# Shaping an antibody Fv against a SiaC family protein

Target, a SiaC family regulatory phosphoprotein domain-containing protein from Burkholderiaceae: MPTTLSFSDTALPALELAAQQATPSVKLDPTAGRVTLRGESYPENSPEFYRPIIDWVRHYLARQTSPLHIELELSYVNTGSIKCLMDLFDECEAAHQRGQAVSVAWRHHADNPRVREAAEEFRDELSLPFEISADAD

Starting antibody Fv: VH: DVKLVESGGGLVKPGGSLKLSCAASGFTFSSYNMSWVRQTPEKRLEWVAIIYYRDGSTYYSDSVKGRFTISRDNAKNTLYLQMSSLKSEDTAMYYCTRELIIDLVTTGIDYWGQGTSVTVSS VL: DIQMTQSPASLSASVGETVTITCRASGNVKFALAWYQQKQGKSPQLLVYNANNLADGVPSRFSGSGSGTQYSLKINSLQPEDFGSYYCQHIVTYPLTFGGGTKLEIK

The two are predicted to dock like this:
Amino acid sequence: MPTTLSFSDTALPALELAAQQATPSVKLDPTAGRVTLRGESYPENSPEFYRPIIDWVRHYLARQTSPLHIELELSYVNTGSIKCLMDLFDECEAAHQRGQAVSVAWRHHADNPRVREAAEEFRDELSLPFEISADAD
Amino acid sequence: DVKLVESGGGLVKPGGSLKLSCAASGFTFSSYNMSWVRQTPEKRLEWVAIIYYRDGSTYYSDSVKGRFTISRDNAKNTLYLQMSSLKSEDTAMYYCTRELIIDLVTTGIDYWGQGTSVTVSS
Amino acid sequence: DIQMTQSPASLSASVGETVTITCRASGNVKFALAWYQQKQGKSPQLLVYNANNLADGVPSRFSGSGSGTQYSLKINSLQPEDFGSYYCQHIVTYPLTFGGGTKLEIK
């Protein structure tokens, strides 16, 4: 159940959403400067699910000079989710190019290397720190 | 035009070995993951192996793991399948295949070669 | 491993009829499903990817649908060139297994 997040000129909100069958859990932590996605991502409407996350990141990067860390534990992603992650990482890369500390860590299951391949393609296209690691299980 | 041409099939006795080749043209071979898929005499399709372009990682079906080795030579635009310890159930038409990539995600197989026939018989 | 069960195994139909071929998975394949057509004596060719997207050059009389564990290929207004064999395949996790095939014969 992703919802549209609205932002104002006031403090950026924290958010925590539980995982569902087709969508990962989401944690947006403005104090720690951390975005965490865990689970599988194949929503029927990927832009609708990801829009509040991308908007949150955009506002964080526009208003904060503190570091941002994106943590992904995505075991499956569909093509729509990949396109939304491209948009998210483009925001992060632009901020990195302006000198802001932005980093990504992507953890994947070793038994499905197709997610690893997608993560590696992202890392090759980006200059920000981007770590990829495998879970043994 | 994308073209995949397999060769190296033939008749072989159980326990024998055979090396298949696939000559690729019409695309940037070194930028694609490549696979082998086989079709049994009963017309079933079985995925066999894949090799990743980026790091050369390989994955195999359980039925061939430890007996078959997929490899590639990017300078020659050629994919290989070394088959060892062949069994009668390995009898099939072997297809060289290219993965379809949509937005960085594999979604199927967009090109198949014509196949090369392997018969394992006493 | 995810197993794909395809039905019917064979089907006879007349030109102009509409047919539906079904593929059932033993686990959720998350729309990551492809359909292939194999004409006699030829290699398979991609028809549908991501459950419902037509590959380039595929006539609009073909359509894919489904979700979760059950998917279908529908062929409207059959043409003589449509007879042959049809296979589904999931692209979720290794091994990337195929359905057993459906042979479509002209009546």

The site is mostly helical. One stretch carries T79, I82, K83 and M86, while another runs from P113 to E125 and includes several acidic residues. Loops beside them contribute E40, Y42, E44, Y76, V77 and N78. The heavy chain faces the helices, and the light chain mainly meets the loops.

Binder residues are prefixed H: (heavy) or L: (light), target residues have no prefix, and numbering is sequential along each chain. Every structure and outcome here comes from computer prediction, with nothing measured in a lab. Each round is compared with the baseline, the best design up to that point.

## The heavy-chain loops and the helices

Round 1. H:I102, in CDR-H3, rests against T79. What does H:I102Y do?

Prediction: The modelled interaction gets weaker, and the baseline stays. Tyrosine still touches T79, but H:V105 loses that residue and L:V92 loses Y76. The larger ring may displace its neighbours without adding a contact.

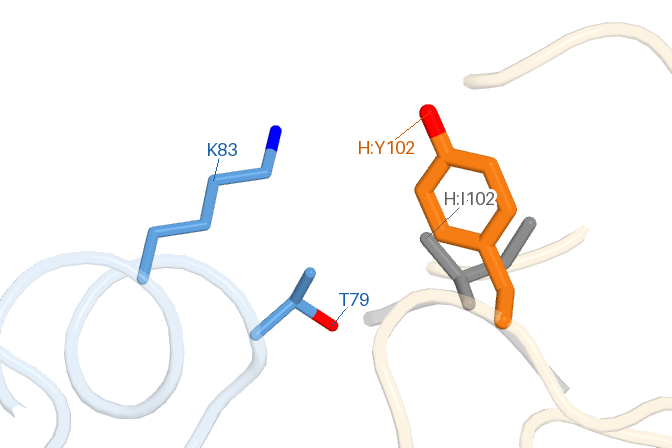
H:I102Y near T79 and K83, with the old side chain gray, the new one orange and target residues blue. Dashes in these pictures mark polar contacts in a single prediction; a bond that most other predictions lack is treated as absent in the text.

Round 2. H:Y53 hydrogen-bonds to E121, H:L104 lies against I82, M86, E121 and F122, and H:V105 touches T79 and I82. How does H:Y53K/L104R/V105L fare?

Prediction: It is computed to be favorable and becomes the baseline. H:K53 forms salt bridges with E117 and E121, although H:R54 loses its own to E121. H:R104 pairs with E125 while lying along A118, E121 and F122. H:L105 extends its reach to V77, N78 and R114. Positive charge against an acidic helix and fuller packing could both contribute.

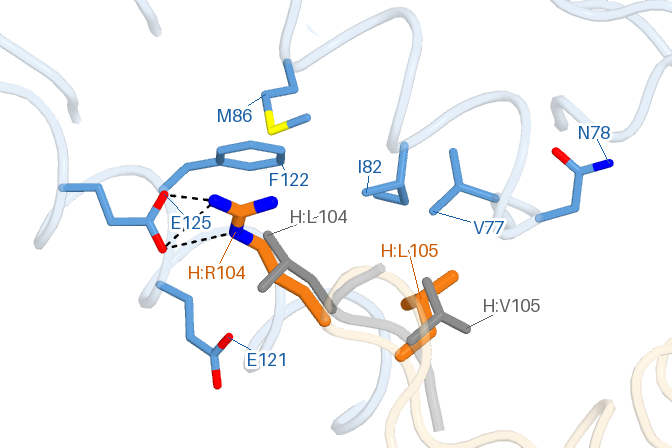
H:L104R/V105L among V77, N78, I82, M86, E121, F122 and E125.

Round 3. H:Y52 covers P113 and E117, H:D103 touches T79 and I82 and pairs with K83, and H:L105 sits among V77, N78, T79, I82 and R114. What follows from H:Y52R/D103Q/L105K?

Prediction: Predicted affinity falls, so the changes are dropped. H:R52 gains salt bridges to E117 and E120 but leaves P113, and H:Q103 cannot form the salt bridge to K83. H:K105 bonds to the V77 backbone yet brings its charge close to R114, which may repel it.

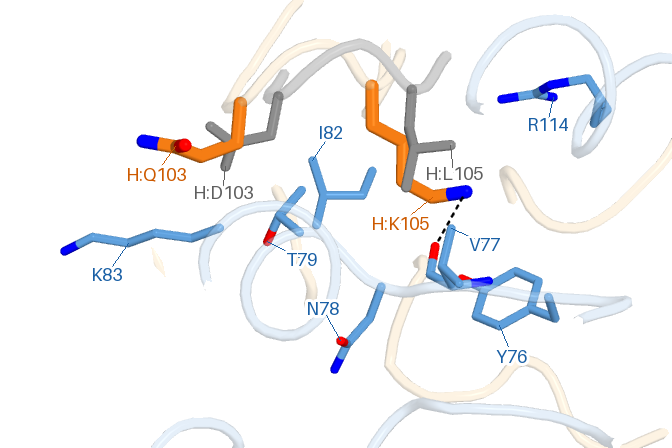
H:D103Q/L105K with Y76, V77, N78, T79, I82, K83 and R114.

## CDR-H3 and the surrounding loops

Round 4. H:S57 hydrogen-bonds to R116, H:D103 pairs with K83, L:F31 leans on Y42 and E44, and L:N53 has no lasting contact. What about H:S57A/D103V with L:F31Y/N53K?

Prediction: The set is predicted to be harmless, but brings no gain and is not kept. H:A57 loses the R116 bond, H:V103 touches T79, I82 and K83 without a salt bridge, L:Y31 bonds to E44, and L:K53 stays unengaged. The charge at H:103 seems dispensable, though gains and losses may cancel.

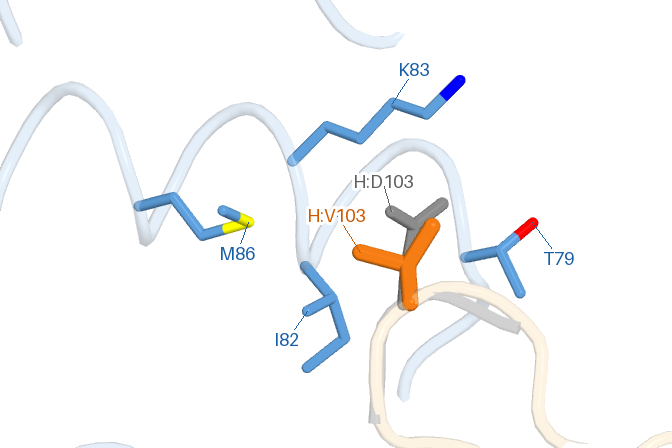
H:D103V beside T79, I82, K83 and M86.

Round 5. H:R104 pairs with E125, H:L105 nestles between I82 and R114, L:F31 contacts Y42 and E44, and L:I91 grazes R114. Where does H:R104Y/L105E with L:F31K/I91D lead?

Prediction: The modelled interaction gets much weaker, and the set is discarded. L:K31 pairs with E44, L:D91 makes a backbone hydrogen bond with R114, and H:E105 bonds to T79. However, H:Y104 gives up the E125 salt bridge, H:E105 leaves V77, I82 and R114, and L:K31 leaves Y42. The new polar links apparently cannot repay those losses.

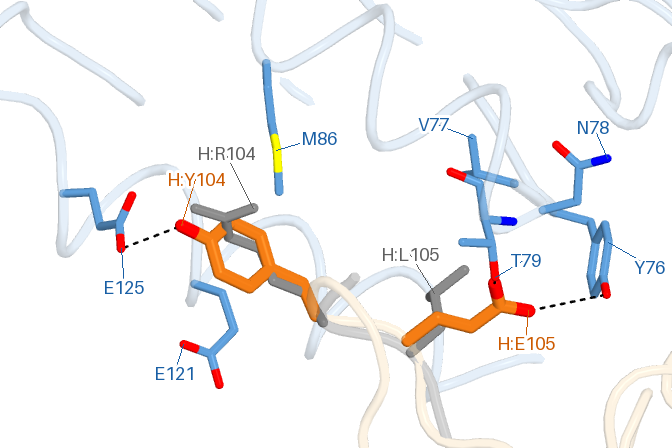
H:R104Y/L105E with Y76, V77, N78, T79, M86, E121 and E125.

Round 6. H:D103 pairs with K83 and L:N28 hydrogen-bonds to Y42. L:K30 forms a salt bridge with E40 while lying on Y42 and Y76. What is the effect of H:D103M with L:N28S/K30I?

Prediction: This is computed to be strongly unfavorable, leaving the baseline in place. No reliable binding pose emerges, so new contacts cannot be read. Since H:103 tolerated valine, the light-chain changes are the likelier cause, but neither is isolated.

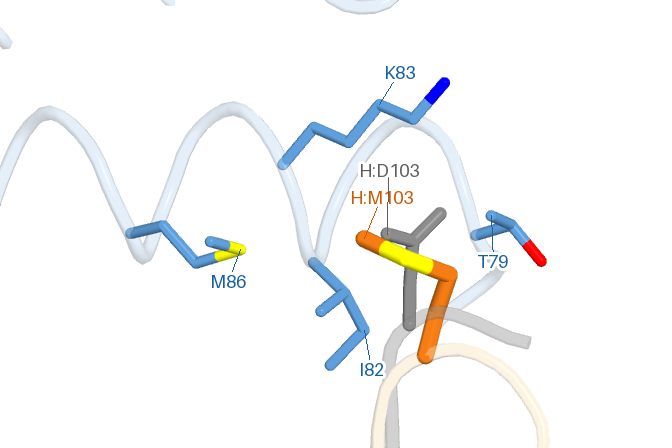
H:D103M at the site of T79, I82, K83 and M86.

Round 7. H:D103, H:R104 and L:K30 pair with K83, E125 and E40 respectively, and L:V92 touches Y76. How does the complex respond to H:D103Q/R104H with L:K30M/V92F?

Prediction: Predicted affinity falls sharply, and nothing is carried forward. The model cannot place the Fv with confidence. Replacing the charged partners of three salt bridges at once is a plausible cause.

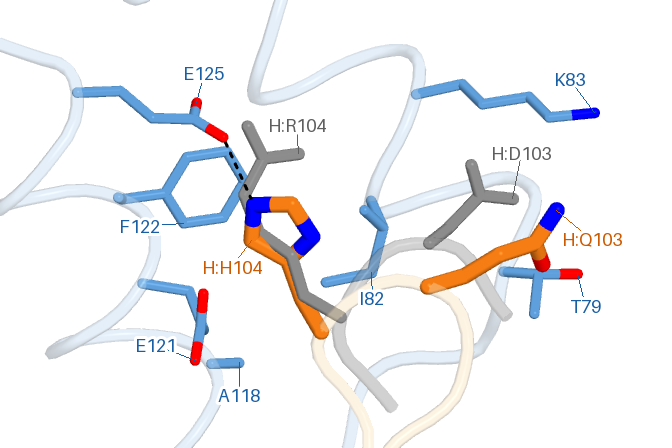
H:D103Q/R104H with T79, I82, K83, A118, E121, F122 and E125.

Round 8. H:S57 bonds to R116, while H:D103, H:R104 and H:L105 together span the two helical stretches. What comes of H:S57T/D103G/R104S/L105V?

Prediction: The combination is predicted to be harmful and is set aside. H:T57 keeps the R116 bond, but H:G103 only brushes I82, H:S104 retains just E121, and H:V105 just T79 and I82. The shorter side chains probably leave this surface underfilled.

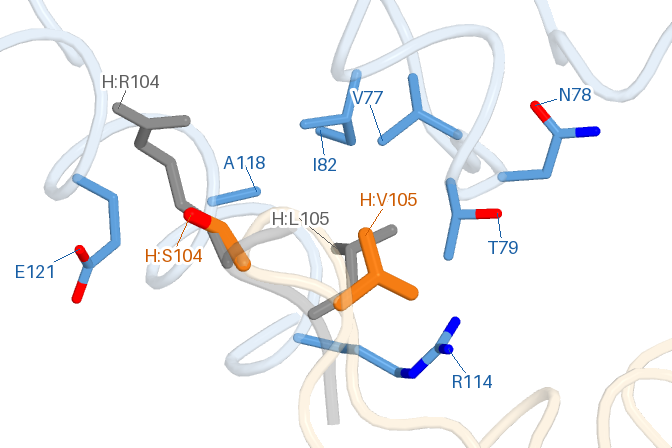
H:R104S/L105V with V77, N78, T79, I82, R114, A118 and E121.

## The flank of CDR-H3 and the approach to E117

Round 9. H:T107 makes only glancing contact with T79. Does H:T107V matter?

Prediction: Predicted affinity rises, and H:V107 joins the baseline. Valine is just as peripheral as threonine was. Elsewhere, H:R104 gains a salt bridge to E121 and H:D103 loses I82. Swapping a hydroxyl for a methyl may adjust the loop, but the residue's own contacts do not explain the gain.

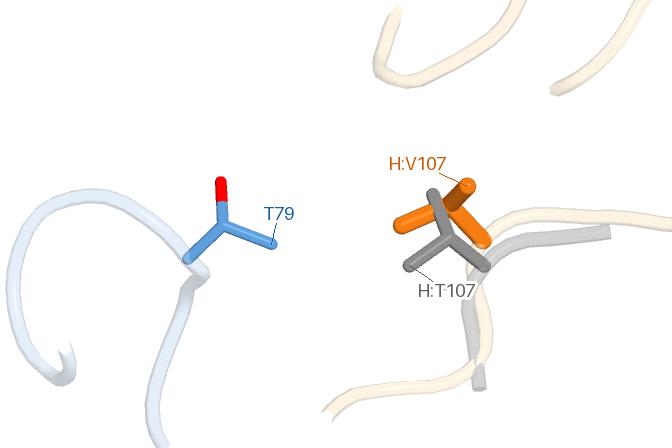
H:T107V next to T79.

Round 10. H:N33 hydrogen-bonds to E117, H:D103 touches T79 and pairs with K83, H:T106 makes a backbone hydrogen bond with R114, and L:T93 has no steady partner. What happens with H:N33H/D103L/T106P and L:T93E?

Prediction: The set is predicted to be helpful, and all four changes enter the baseline. H:L103 spreads over T79, I82, K83 and M86. H:H33 rests on E117, H:P106 skims R114, L:E93 remains unengaged, and H:K53 loses its E117 salt bridge. Nonpolar packing by leucine, or a loop stiffened by proline, may outweigh the lost polar bonds, though no single change can be credited.

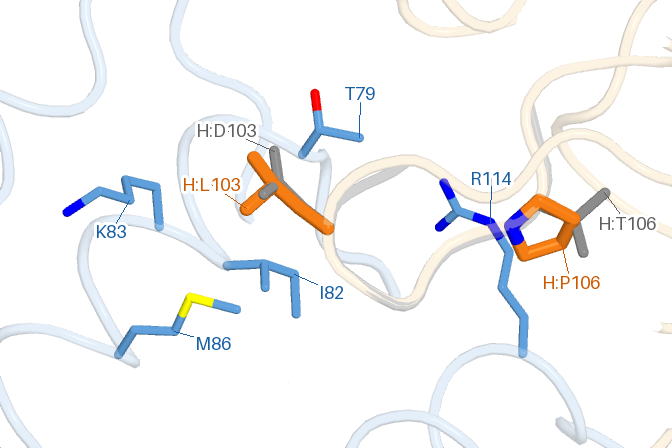
H:D103L/T106P with T79, I82, K83, M86 and R114.

Round 11. H:L105 contacts V77, N78, T79, I82 and R114. What does H:L105V, a return to the starting residue, do alone?

Prediction: It is computed to be unfavorable, so leucine stays. Valine reaches only T79, and H:L103 slips off K83, although L:I91 gains a backbone bond with R114. Leucine's extra length appears to matter, which suggests it contributed in round 2.

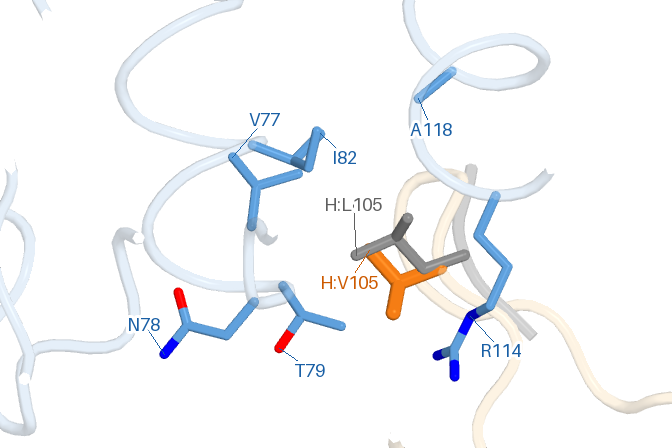
H:L105V among V77, N78, T79, I82, R114 and A118.

Round 12. H:H33, in CDR-H1, rests against E117. How does H:H33Y compare?

Prediction: The modelled interaction is essentially unchanged, and histidine is retained. Tyrosine keeps the contact and adds a hydrogen bond to E117, and H:R54 gains a backbone bond with the same residue. Such bonds may add little when water can satisfy the same groups.

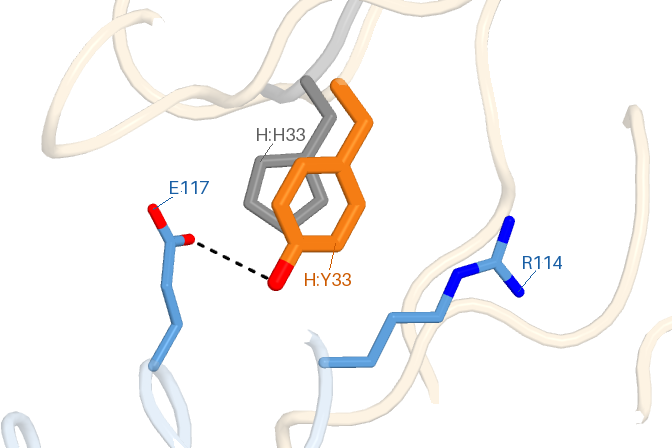
H:H33Y near R114 and E117.

## CDR-L1, CDR-H3 and the target's loops

Round 13. H:V107 grazes T79, L:K30 pairs with E40, L:F31 lies on Y42 and E44, and L:Y94 covers P113. What results from H:V107A with L:K30D/F31Y/Y94R?

Prediction: The changes are predicted to be very harmful and are not adopted. No dependable pose is found. Aspartate at L:30 would face the like charge of E40, making it a suspect, whereas L:F31Y was part of a neutral set in round 4.

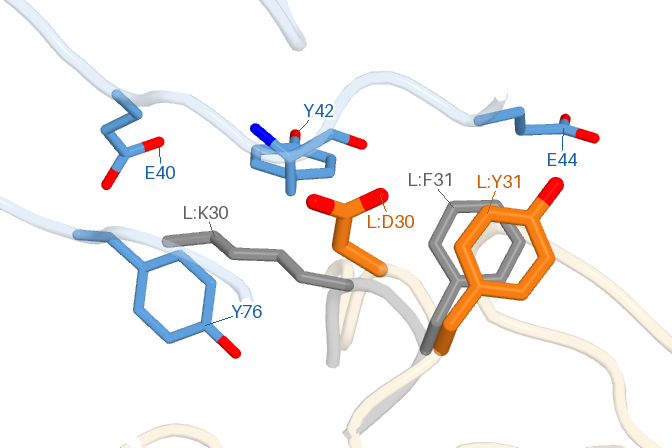
L:K30D/F31Y laid onto the baseline's pose, with E40, Y42, E44 and Y76.

Round 14. H:Y52 covers P113 and E117, H:S57 now only brushes R116, H:L105 sits between I82 and R114, and L:N28 bonds to Y42. What about H:Y52H/S57G/L105Y with L:N28A?

Prediction: Predicted affinity drops steeply, and the baseline holds. H:H52 keeps P113 and bonds to E117, but H:G57 and L:A28 have no steady contacts. H:Y105 meets Y76, V77 and R114 while leaving N78, T79 and I82. H:L103 also loses T79 and I82, suggesting that the bulky ring pushes CDR-H3 off that helix.

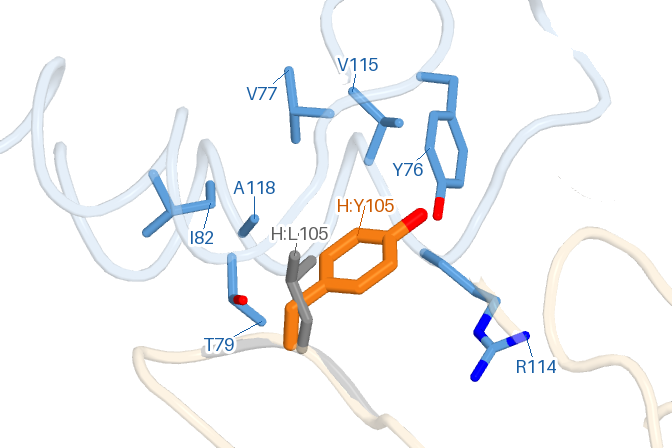
H:L105Y with Y76, V77, T79, I82, R114, V115 and A118.

Round 15. H:L105 reaches from V77 and I82 to R114, L:F31 touches Y42 and E44, and L:N50 hydrogen-bonds to T79. How does H:L105P with L:F31Y/N50G turn out?

Prediction: It is computed to be highly unfavorable and goes no further. The predicted pose is too uncertain to show contacts. Proline lacks leucine's reach and could distort the loop beside H:P106, while glycine removes the side chain that bonded to T79.

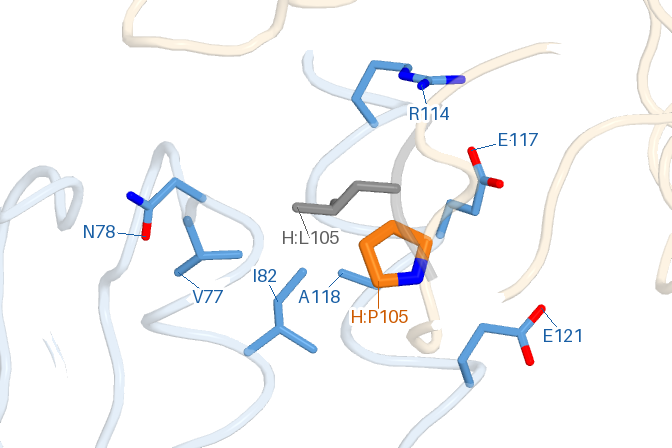
H:L105P with V77, N78, I82, R114, E117, A118 and E121.

Round 16. L:K30 pairs with E40 and lies across Y42 and Y76. What does L:K30Y do by itself?

Prediction: The modelled interaction gets far weaker, so lysine remains. Tyrosine touches all three residues, but a hydrogen bond replaces the E40 salt bridge. L:F31 also loses E44, and L:V92 loses Y76. Lysine's charge and slender shape probably both count, consistent with rounds 6, 7 and 13.

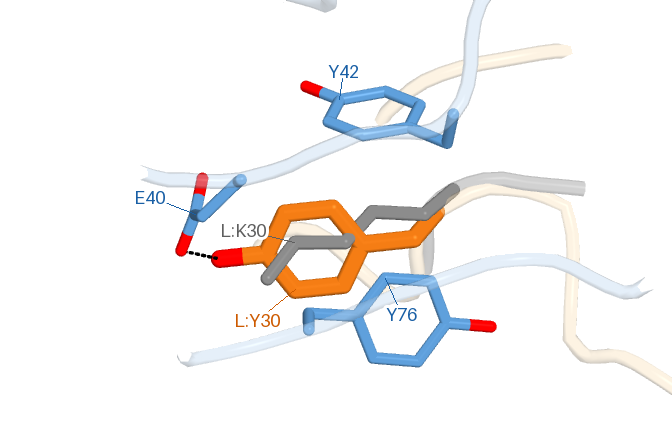
L:K30Y beside E40, Y42 and Y76.

## The interface as a whole

The best design is the baseline set in round 10: VH: DVKLVESGGGLVKPGGSLKLSCAASGFTFSSYHMSWVRQTPEKRLEWVAIIYKRDGSTYYSDSVKGRFTISRDNAKNTLYLQMSSLKSEDTAMYYCTRELIILRLPVGIDYWGQGTSVTVSS VL: DIQMTQSPASLSASVGETVTITCRASGNVKFALAWYQQKQGKSPQLLVYNANNLADGVPSRFSGSGSGTQYSLKINSLQPEDFGSYYCQHIVEYPLTFGGGTKLEIK

It carries H:N33H/Y53K/D103L/L104R/V105L/T106P/T107V and L:T93E. Its predicted interaction is far stronger than that of the starting Fv, and its interface is modelled with confidence.

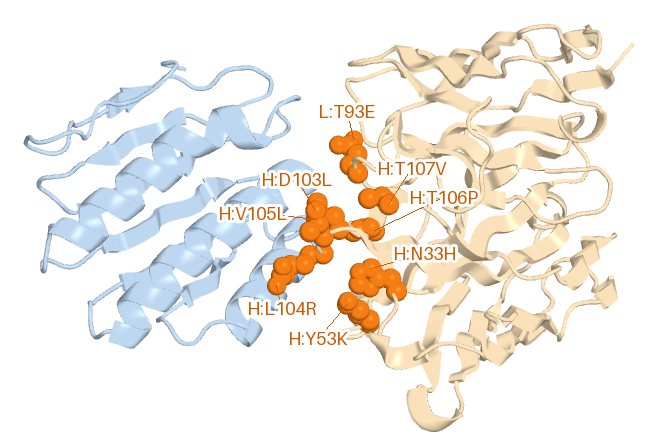
The final complex, with the target pale blue, the binder pale orange and side chains that differ from the start as orange spheres.

What does this target want from a binder?

The predictions favor medium-sized aliphatic side chains around T79 and I82. The evidence is clearest for leucine at H:105, supported by isoleucine at H:102 and, less directly, leucine at H:103. Valine is preferred to threonine at H:107 despite little contact.

They also favor positive side chains facing acidic ones. Lysine at L:30, paired with E40 and lying across Y42 and Y76, is the best-supported case. H:K53, H:R54 and H:R104 engage E117, E121, D124 and E125, though their individual contributions are not isolated. Tyrosines at H:52, H:59 and L:94 cover P113, and H:33 accepts histidine or tyrosine.

The predictions argue against replacing L:K30, putting tyrosine at H:102, or shortening H:L105. Charged, aromatic and proline residues at H:105 also appear only in unfavorable combinations. Extra hydrogen bonds or salt bridges are not in themselves a sign of progress, especially when they cost existing packing.